Side-chain swaps in a minibinder for a DUF952 protein

The target is a DUF952 domain-containing protein from an Armatimonadota bacterium, and the sequence used here may be just one domain of it. Its binding site combines helices, strands and loops, with histidines and hydrophobic side chains set among charged ones.

Target sequence: MESLYHITTGRDWEAAVASDTPYTLSTLGKTLDEVGFIHCSFAGQVARIANHFYRDQTGLVLLTIDPARLQSPVKVESVAGTDEQFPHLYGPLHPEAVVSCQEFAPGPDGVFTFGVRSES

The starting design, a helical minibinder of 94 residues: MTLEEQKEYIRQLAKDFRELKARNMVKDFWLAMAGDSEEFLRLLREIARDNPNPLFKELSDKGYALIDANIYTYDEKFDEFYEVLEKAYKEVNQ

Predicted complex (target, then binder):
């Protein structure tokens, strides 16, 4: 499975790293316990989500997750009423599975970019 | 869409939203609509145009509000749309 991604705040990620505890948030304002899984995304989903739903947010980081290092299962689940699937992590995210934590902000034009490979 | 196709769309949409709610996938639906909401909104507008019961205009308006939501309000807007959708479901099945 290719890398997974999770958008969160630097504050929330640093809190988990600083306390040496697993990360247990699913999305901004909701916990793993409330939702049942941590909401992740594939590379091709990252920029769209950021540009449409996180445009008013500051202090974001993008976590790059190596699924081979995860201690909990990932399920790729289809969204009823749509043609899209999202990867869900059914358990805490341990820091050793996160291979990159990058400050994530829009470019000078106000647009987030990420994960673009090549066009066919 | 024919009238019967519009009724079937409402029935299927109600089933999908019940599933999304039961599986805690409200955020997933909202995120999926970020890049693919035009058909959803167009169909709601068509139904509202073709059906004089003001319930269907309300459904369309709540659909737009859901698509325009943000990371903090999507859950509330989903529930508001869902409430109207269940009324629409009852209307098409009377």
């Amino acid at each position: 499975m290719e890398s997974l991604y999770h958008i969160t705040t630097g504050r929330d990620w640093e809190a988990a790293v600083a306390s040496d505890t697993p990360y247990t948030l699913s999305t901004l304002g909701k916990t793993l316990d409330e939702v049942g899984f941590i909401h992740c995304s594939f590379a091709g989903q990252v920029a769209r989500i950021a540009n449409h739903f996180y445009r008013d947010q500051t202090g974001l980081v993008l976590l790059t997750i190596d699924p081979a290092r995860l201690q909990s299962p990932v399920k790729v689940e289809s969204v009823a009423g749509t043609d899209e699937q999202f990867p869900h992590l059914y358990g805490p995210l341990h820091p050793e599975a996160v291979v990159s934590c990058q400050e994530f902000a829009p470019g000078p034009d106000g647009v987030f970019t990420f994960g673009v490979r090549s066009e066919s | 869409m024919t009238l019967e196709e519009q009724k079937e769309y409402i029935r299927q949409l109600a089933k999908d939203f019940r599933e999304l709610k039961a599986r805690n996938m409200v955020k997933d639906f909202w995120l999926a609509m970020a890049g693919d909401s035009e058909e959803f909104l167009r169909l709601l507008r068509e139904i509202a145009r073709d059906n004089p019961n003001p319930l269907f205009k309300e459904l369309s308006d709540k659909g737009y509000a859901l698509i325009d939501a943000n990371i903090y309000t999507y859950d509330e807007k989903f529930d508001e749309f869902y409430e109207v959708l269940e009324k629409a479901y009852k209307e098409v099945n009377q």

Every structure and binding change here is computed from predicted interfaces, and none is measured. Each variant carries swaps in the binder and is compared with the working design, the best one up to that point.

Does D28M reduce the binder's affinity for the target? Asp28, in the binder's second helix, hydrogen-bonds to target His39 and His88 and rests against Val79 and Phe86.

Result: Yes, predicted affinity falls sharply, and the starting design stays. The variant has no reliable docked position. Methionine cannot replace a carboxylate's hydrogen bonds, which probably help anchor the helix.

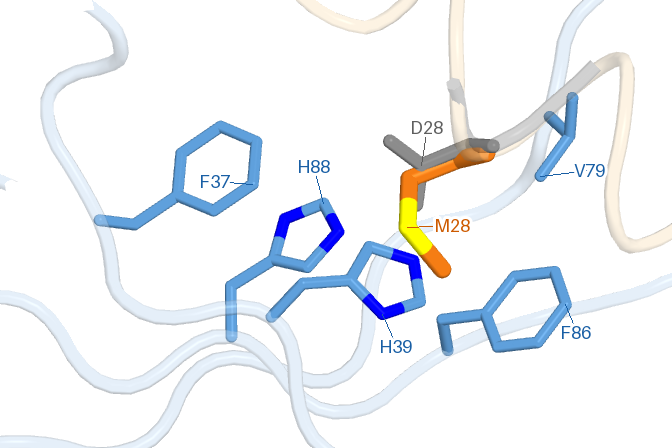
D28M overlaid on the earlier pose near target His39 and His88, with the old side chain gray, the new one orange and target residues blue. Here and below, any dashes link polar atoms that lie close in one sampled model; the text goes by what most predictions agree on, which may be fewer bonds.

If A32R were made, would you call the result a stronger or weaker binder? Ala32, one turn along the same helix, sits against target Thr82 and Glu84.

Result: Much weaker in the prediction, so alanine stays. Arginine keeps both contacts and adds salt bridges to target Asp83 and Glu84, so the contacts alone don't explain the loss. The spot may simply suit a small residue.

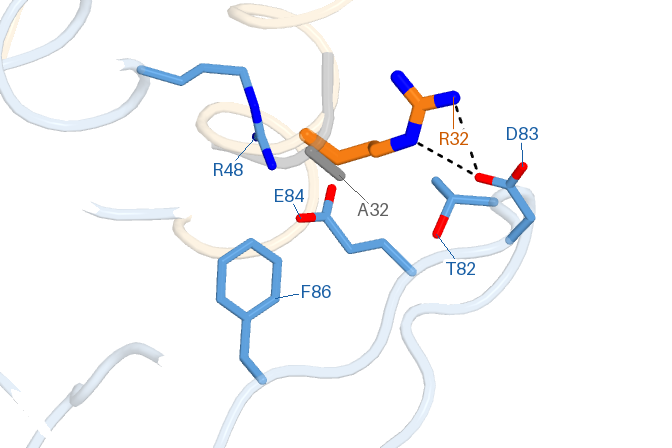
A32R beside target Thr82, Asp83 and Glu84.

Do A32L and A34P together make the binder–target association less stable? Binder Ala32 touches target Thr82 and Glu84, while Ala34 lies against target Arg48 and His52.

Result: Yes, the modelled association becomes far less stable, and both swaps are dropped. Leu32 reaches target Val79 and Phe86 as well, but Pro34 keeps only His52, and binder Leu31 loses its backbone hydrogen bond to target Arg48. Proline may distort the helix, or leucine may crowd it; the pair cannot tell us which.

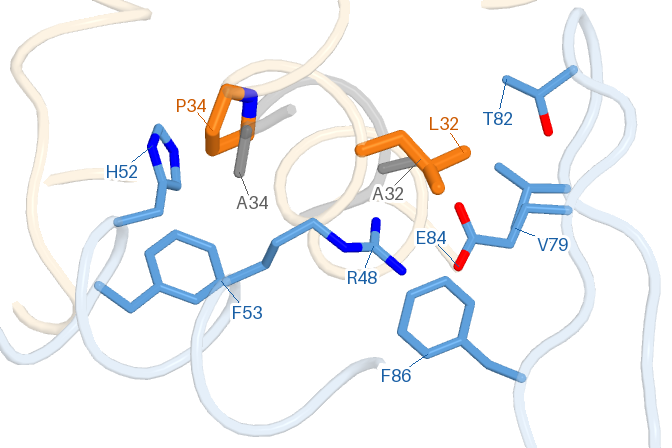
A32L and A34P among target Arg48, His52, Thr82 and Glu84.

Does R23Y lower affinity? Arg23, in the binder's first helix, forms a salt bridge with target Glu77.

Result: Yes, computed affinity decreases, and arginine is kept. Tyrosine only grazes target Phe37, and binder Asn24 stops packing against target Val35. A neutral ring seems a poor trade for a charge pair.

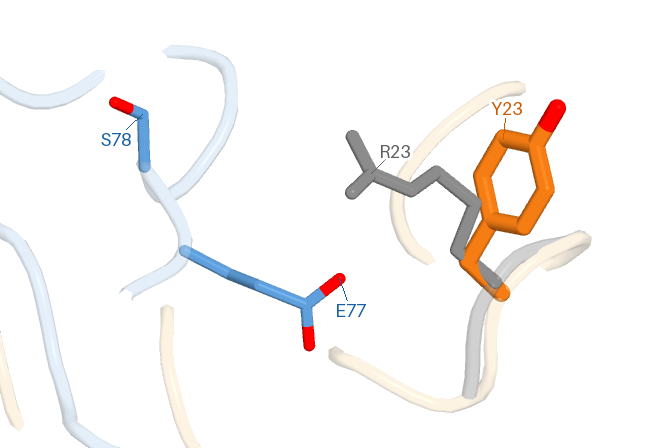
R23Y near target Glu77 and Ser78.

With L31I, would you expect a stronger or weaker binder? Leu31, in the second helix, nestles against target His39, Ile49, Phe53 and Phe86, and its backbone hydrogen-bonds to Arg48.

Result: Stronger, as predicted, and Ile31 joins the working design. It keeps target Ile49, Phe53 and Phe86 and trades His39 for His52, though the backbone bond is absent from this model. Isoleucine is just as hydrophobic but branches closer to the backbone, a shape that may fit this patch better.

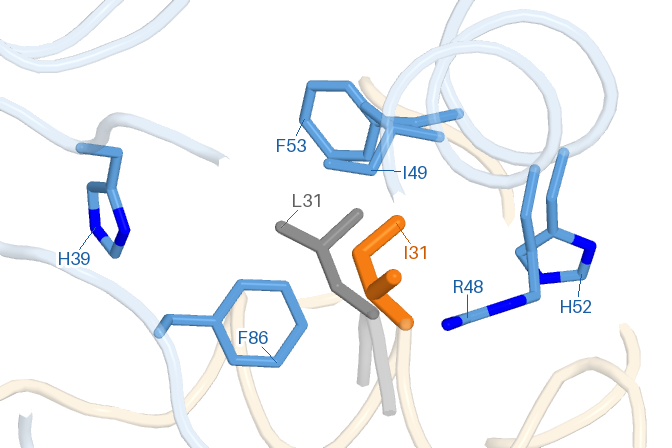
L31I with target Ile49, His52, Phe53 and Phe86.

Does K27L make the association less stable? In the working design, Lys27 of the second helix hydrogen-bonds to target Thr27 and lies along His39 and Phe53.

Result: No, predicted stability is about the same, and the working design keeps lysine. Leucine still touches target Thr27 and Phe53 but gives up the hydrogen bond and His39, while binder Ile31 slips off Phe53. Lysine's charge appears dispensable here, perhaps because its carbon chain does much of the work.

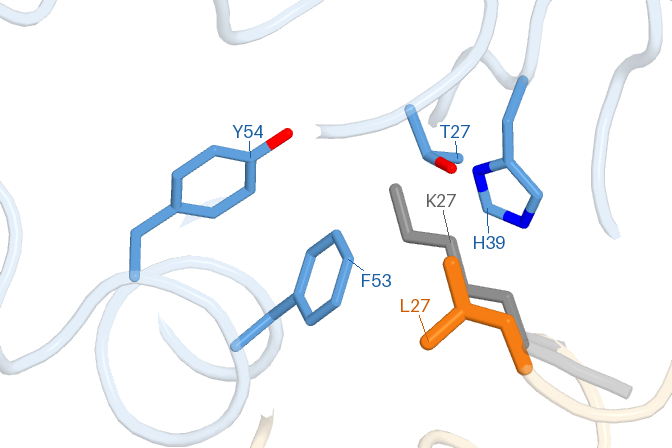
K27L next to target Thr27, His39 and Phe53.

Do I71Q and D75E reduce the binder's affinity? Ile71, in a binder loop, touches target Leu28, Phe53 and Gln57. Asp75, in the fifth helix, pairs with target Lys30.

Result: No, affinity is predicted to increase, and both swaps enter the working design. Gln71 touches only target Phe53, and Glu75 keeps the salt bridge. Elsewhere, binder Phe29 gains target Val79 and binder Ile31 loses Phe53. A polar residue may suit the edge of the site, or the longer acid may reach the lysine more comfortably, but this variant doesn't separate the two.

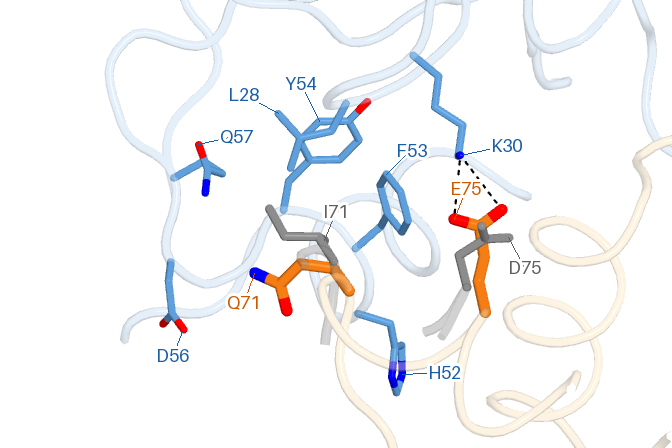
I71Q and D75E near target Leu28, Lys30, Phe53 and Gln57.

If Q71I were made with Glu75 left in place, would the binder be stronger or weaker? Binder Gln71 currently leans on target Phe53.

Result: Weaker, by the computation, so glutamine stays. Isoleucine touches the same Phe53, leaving no contact change to account for the drop. Still, this isolates position 71: alongside Glu75, glutamine is favored, possibly because it tolerates partial exposure to water better.

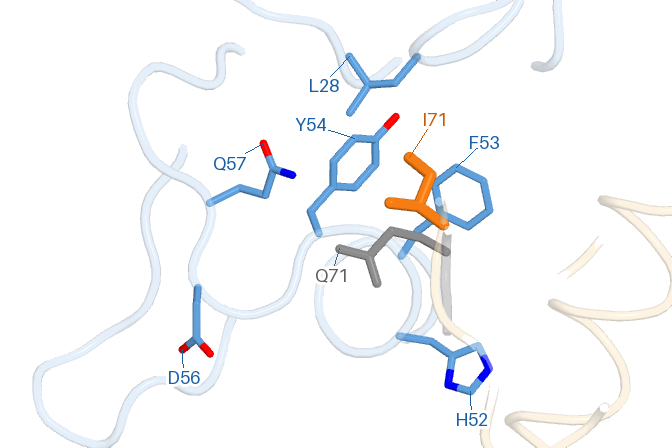
Q71I beside target Phe53 and Gln57.

Do R23N and D28W destabilize the association? Binder Arg23 pairs with target Glu77, and Asp28 bonds to target His39 and His88.

Result: Yes, the predicted association becomes much less stable, and neither swap is kept. The model cannot place the binder with confidence. Two charged residues with polar partners vanish at once, and either could be responsible.

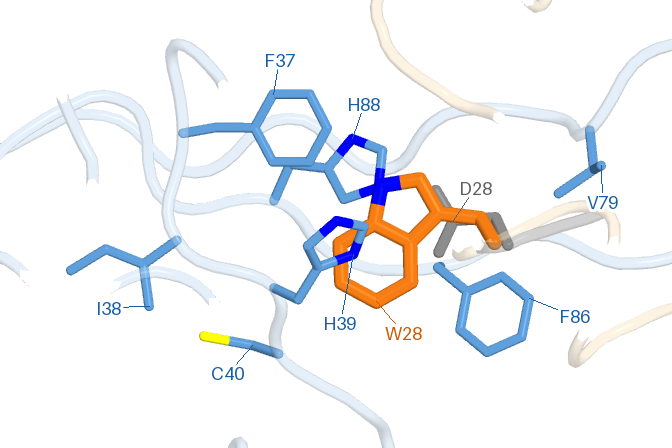
D28W overlaid on the earlier pose, near target His39, Phe86 and His88.

Do K27M and D28F cost the binder affinity? Binder Lys27 contacts target Thr27, His39 and Phe53, next to Asp28 and its histidine bonds.

Result: Yes, modelled affinity drops steeply, and the pair is discarded. Met27 lies against target Thr27, Leu28 and Lys30, and Phe28 against Val35, Phe37, His39 and Val79. The histidine bonds are gone, along with binder Arg23's salt bridge and Asn24's hydrogen bond to the backbone of target Val35. The ring may push the binder out of position, though methionine's share is unknown.

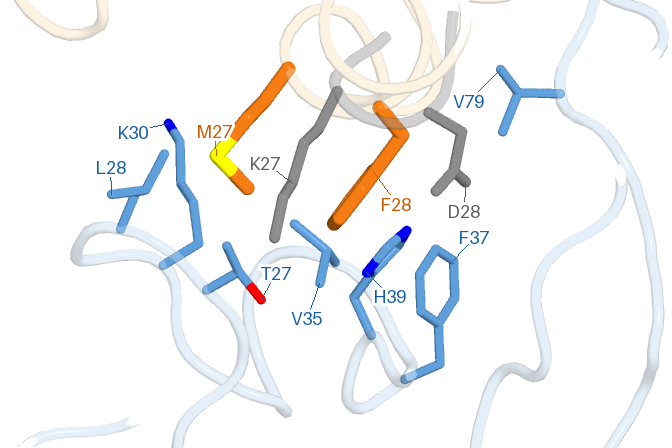
K27M and D28F among target Thr27, Lys30, Phe37 and His39.

Would D28Q with M33E give a stronger or weaker binder? Binder Asp28 engages the two target histidines, and Met33, further along the helix, rests on target Thr82.

Result: Far weaker in the prediction, with no dependable binding arrangement, so the working design stands. Glutamine can hydrogen-bond but is longer than aspartate and neutral. Glu33, meanwhile, may bring unwelcome negative charge toward the target's acidic loop.

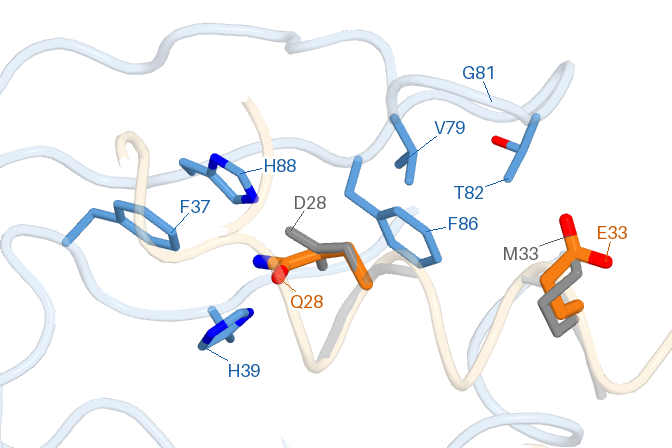
D28Q and M33E overlaid on the earlier pose, near target His39, Thr82 and His88.

Does D28W alone make the association less stable? Binder Asp28 bridges target His39 and His88 while touching Val79 and Phe86.

Result: Yes, computed stability falls a long way, and aspartate remains. Tryptophan spreads over target Thr27, His39, Ile49, Val79 and Phe86 without either hydrogen bond. Binder Asn24 loses its bond to target Val35, and binder Met25 shifts from target Glu77 to Phe37. Broader packing apparently cannot replace a compact polar anchor.

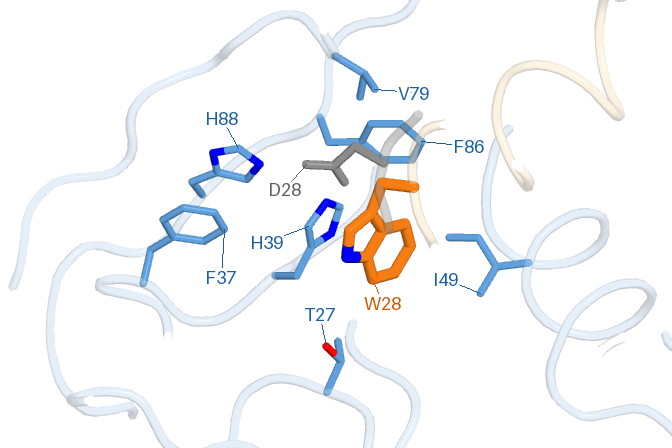
D28W against target His39, Ile49, Val79 and Phe86.

Do M25A and Y74F reduce affinity? Met25, early in the binder's second helix, lies across target Glu77, Val79 and His88. Tyr74, in the fifth helix, touches target Phe53.

Result: Yes, expected affinity decreases greatly, and both swaps are left behind. No trustworthy complex emerges. Alanine probably leaves a gap where methionine covered the target's surface, although the loss of tyrosine's hydroxyl could also matter.

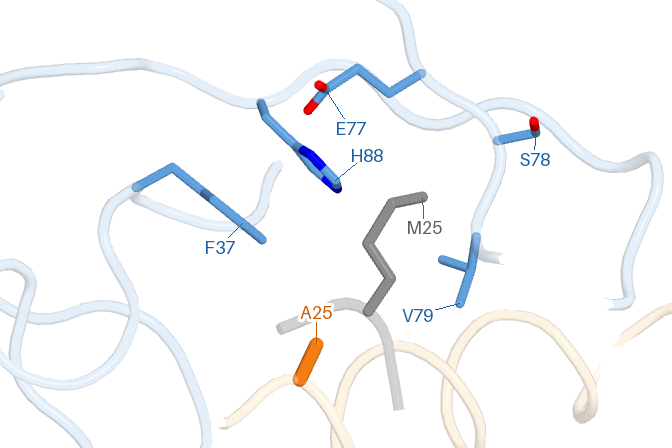
M25A near target Glu77, Val79 and His88.

If M25Q and D28W were made, would you call the binder stronger or weaker? Binder Met25 covers target Glu77, Val79 and His88, and Asp28 bonds to His39 and that same His88.

Result: Much weaker, as modelled, so nothing carries forward. Gln25 retains only target Val79. Trp28 does hydrogen-bond to target His39, but neither new residue touches His88. Binder Arg23 loses its salt bridge, Lys27 loses its hydrogen bond, and Asn24 switches from the backbone of target Val35 to that of Glu34. Since D28W is already costly alone, glutamine's effect is unclear.

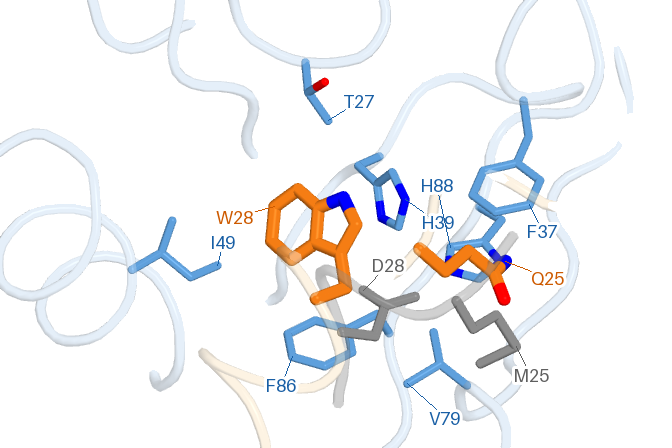
M25Q and D28W with target His39, Val79 and His88.

Do M33G and E75D leave the association less stable? Binder Met33 touches target Thr82, and Glu75 forms the salt bridge with target Lys30.

Result: Yes, it is predicted to be far less stable, and the working design is unchanged. The binder's placement becomes uncertain. Asp75 made this salt bridge in earlier designs, so suspicion falls on glycine, which removes a side chain and tends to loosen helices, but it is not tested alone.

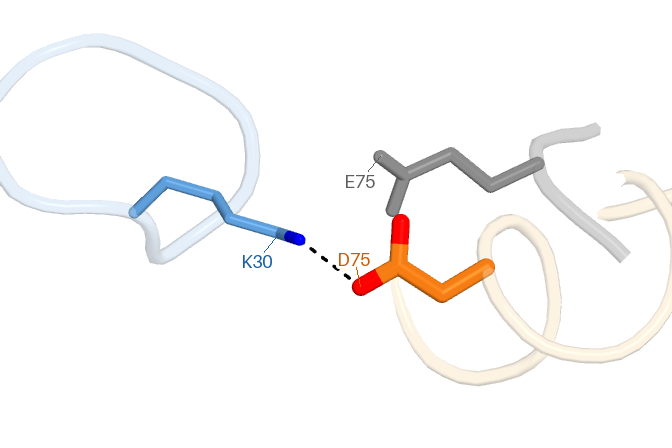
E75D beside target Lys30.

Does R23Y reduce affinity now that the working design has Ile31, Gln71 and Glu75? Binder Arg23 still pairs with target Glu77.

Result: Yes, predicted affinity decreases, this time by a large margin, and arginine stays. The model finds no convincing way to dock the variant. Two losses in different backgrounds suggest that the salt bridge helps hold the first helix in place.

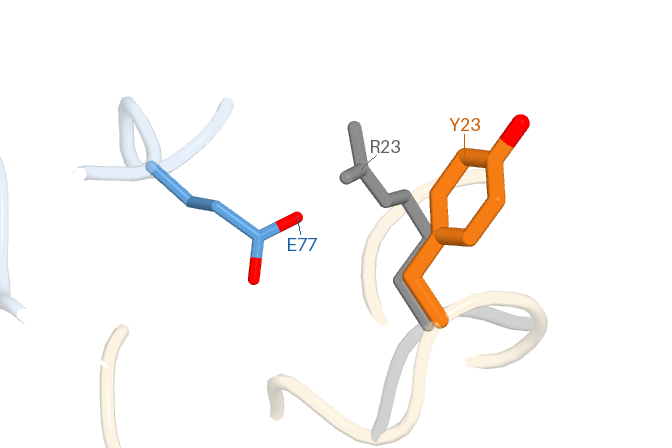
R23Y overlaid on the earlier pose, near target Glu77.

Would M25N with D28R make a stronger or weaker binder? Binder Met25 spans target Glu77, Val79 and His88, while Asp28 bonds to target His39 and His88.

Result: Far weaker by prediction, with no well-defined complex, and both swaps are rejected. Asparagine offers less hydrophobic surface, and arginine puts a long, positive side chain where a short acid sat. Either could disrupt the fit around target His88.

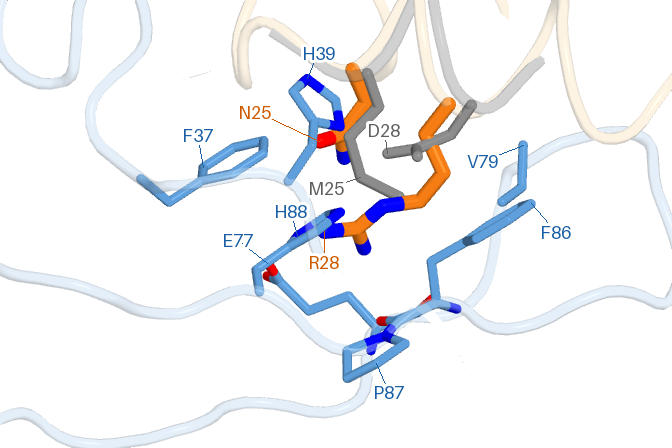
M25N and D28R overlaid on the earlier pose, near target His39, Val79 and His88.

The best design overall carries L31I, I71Q and D75E. It is predicted to bind far better than the starting design, with a confidently modelled interface in which binder Ile31 shows the backbone hydrogen bond to target Arg48.

Final sequence: MTLEEQKEYIRQLAKDFRELKARNMVKDFWIAMAGDSEEFLRLLREIARDNPNPLFKELSDKGYALIDANQYTYEEKFDEFYEVLEKAYKEVNQ

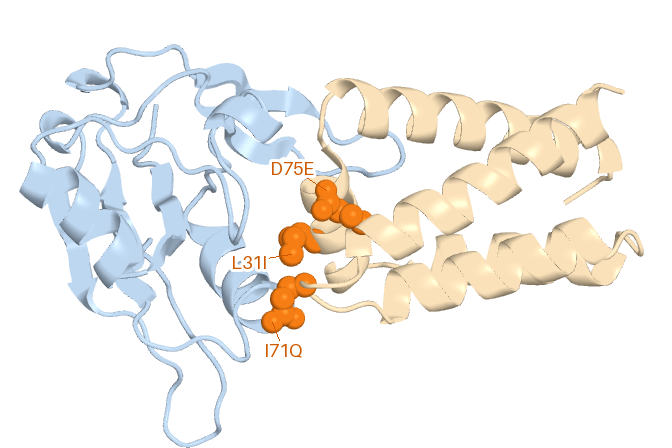
The final complex, with the target pale blue, the binder pale orange and side chains that differ from the start as orange spheres.

For this target, the predictions favor a binder centered on its second helix, with a short acid at position 28 bonding to target His39 and His88. Every variant that replaces this aspartate fares far worse, including methionine and tryptophan on their own. They also favor arginine at binder position 23 opposite target Glu77, isoleucine at 31 against target Ile49 and Phe86, and small alanine at 32 beside target Thr82 and Glu84.

Toward the edge, the favored combination is glutamine at binder position 71 by target Phe53 and glutamate at 75 facing target Lys30. Position 27 tolerates leucine without gain. Binder Met25, Met33, Ala34 and Tyr74 look worth keeping, though each is changed only in paired swaps.

The predictions argue against bulk at 28 or 32, tyrosine at 23 and, less certainly, proline or glycine in the second helix. Extra packing and new salt bridges are no guarantee of a gain here, and the swaps that help change side-chain size very little.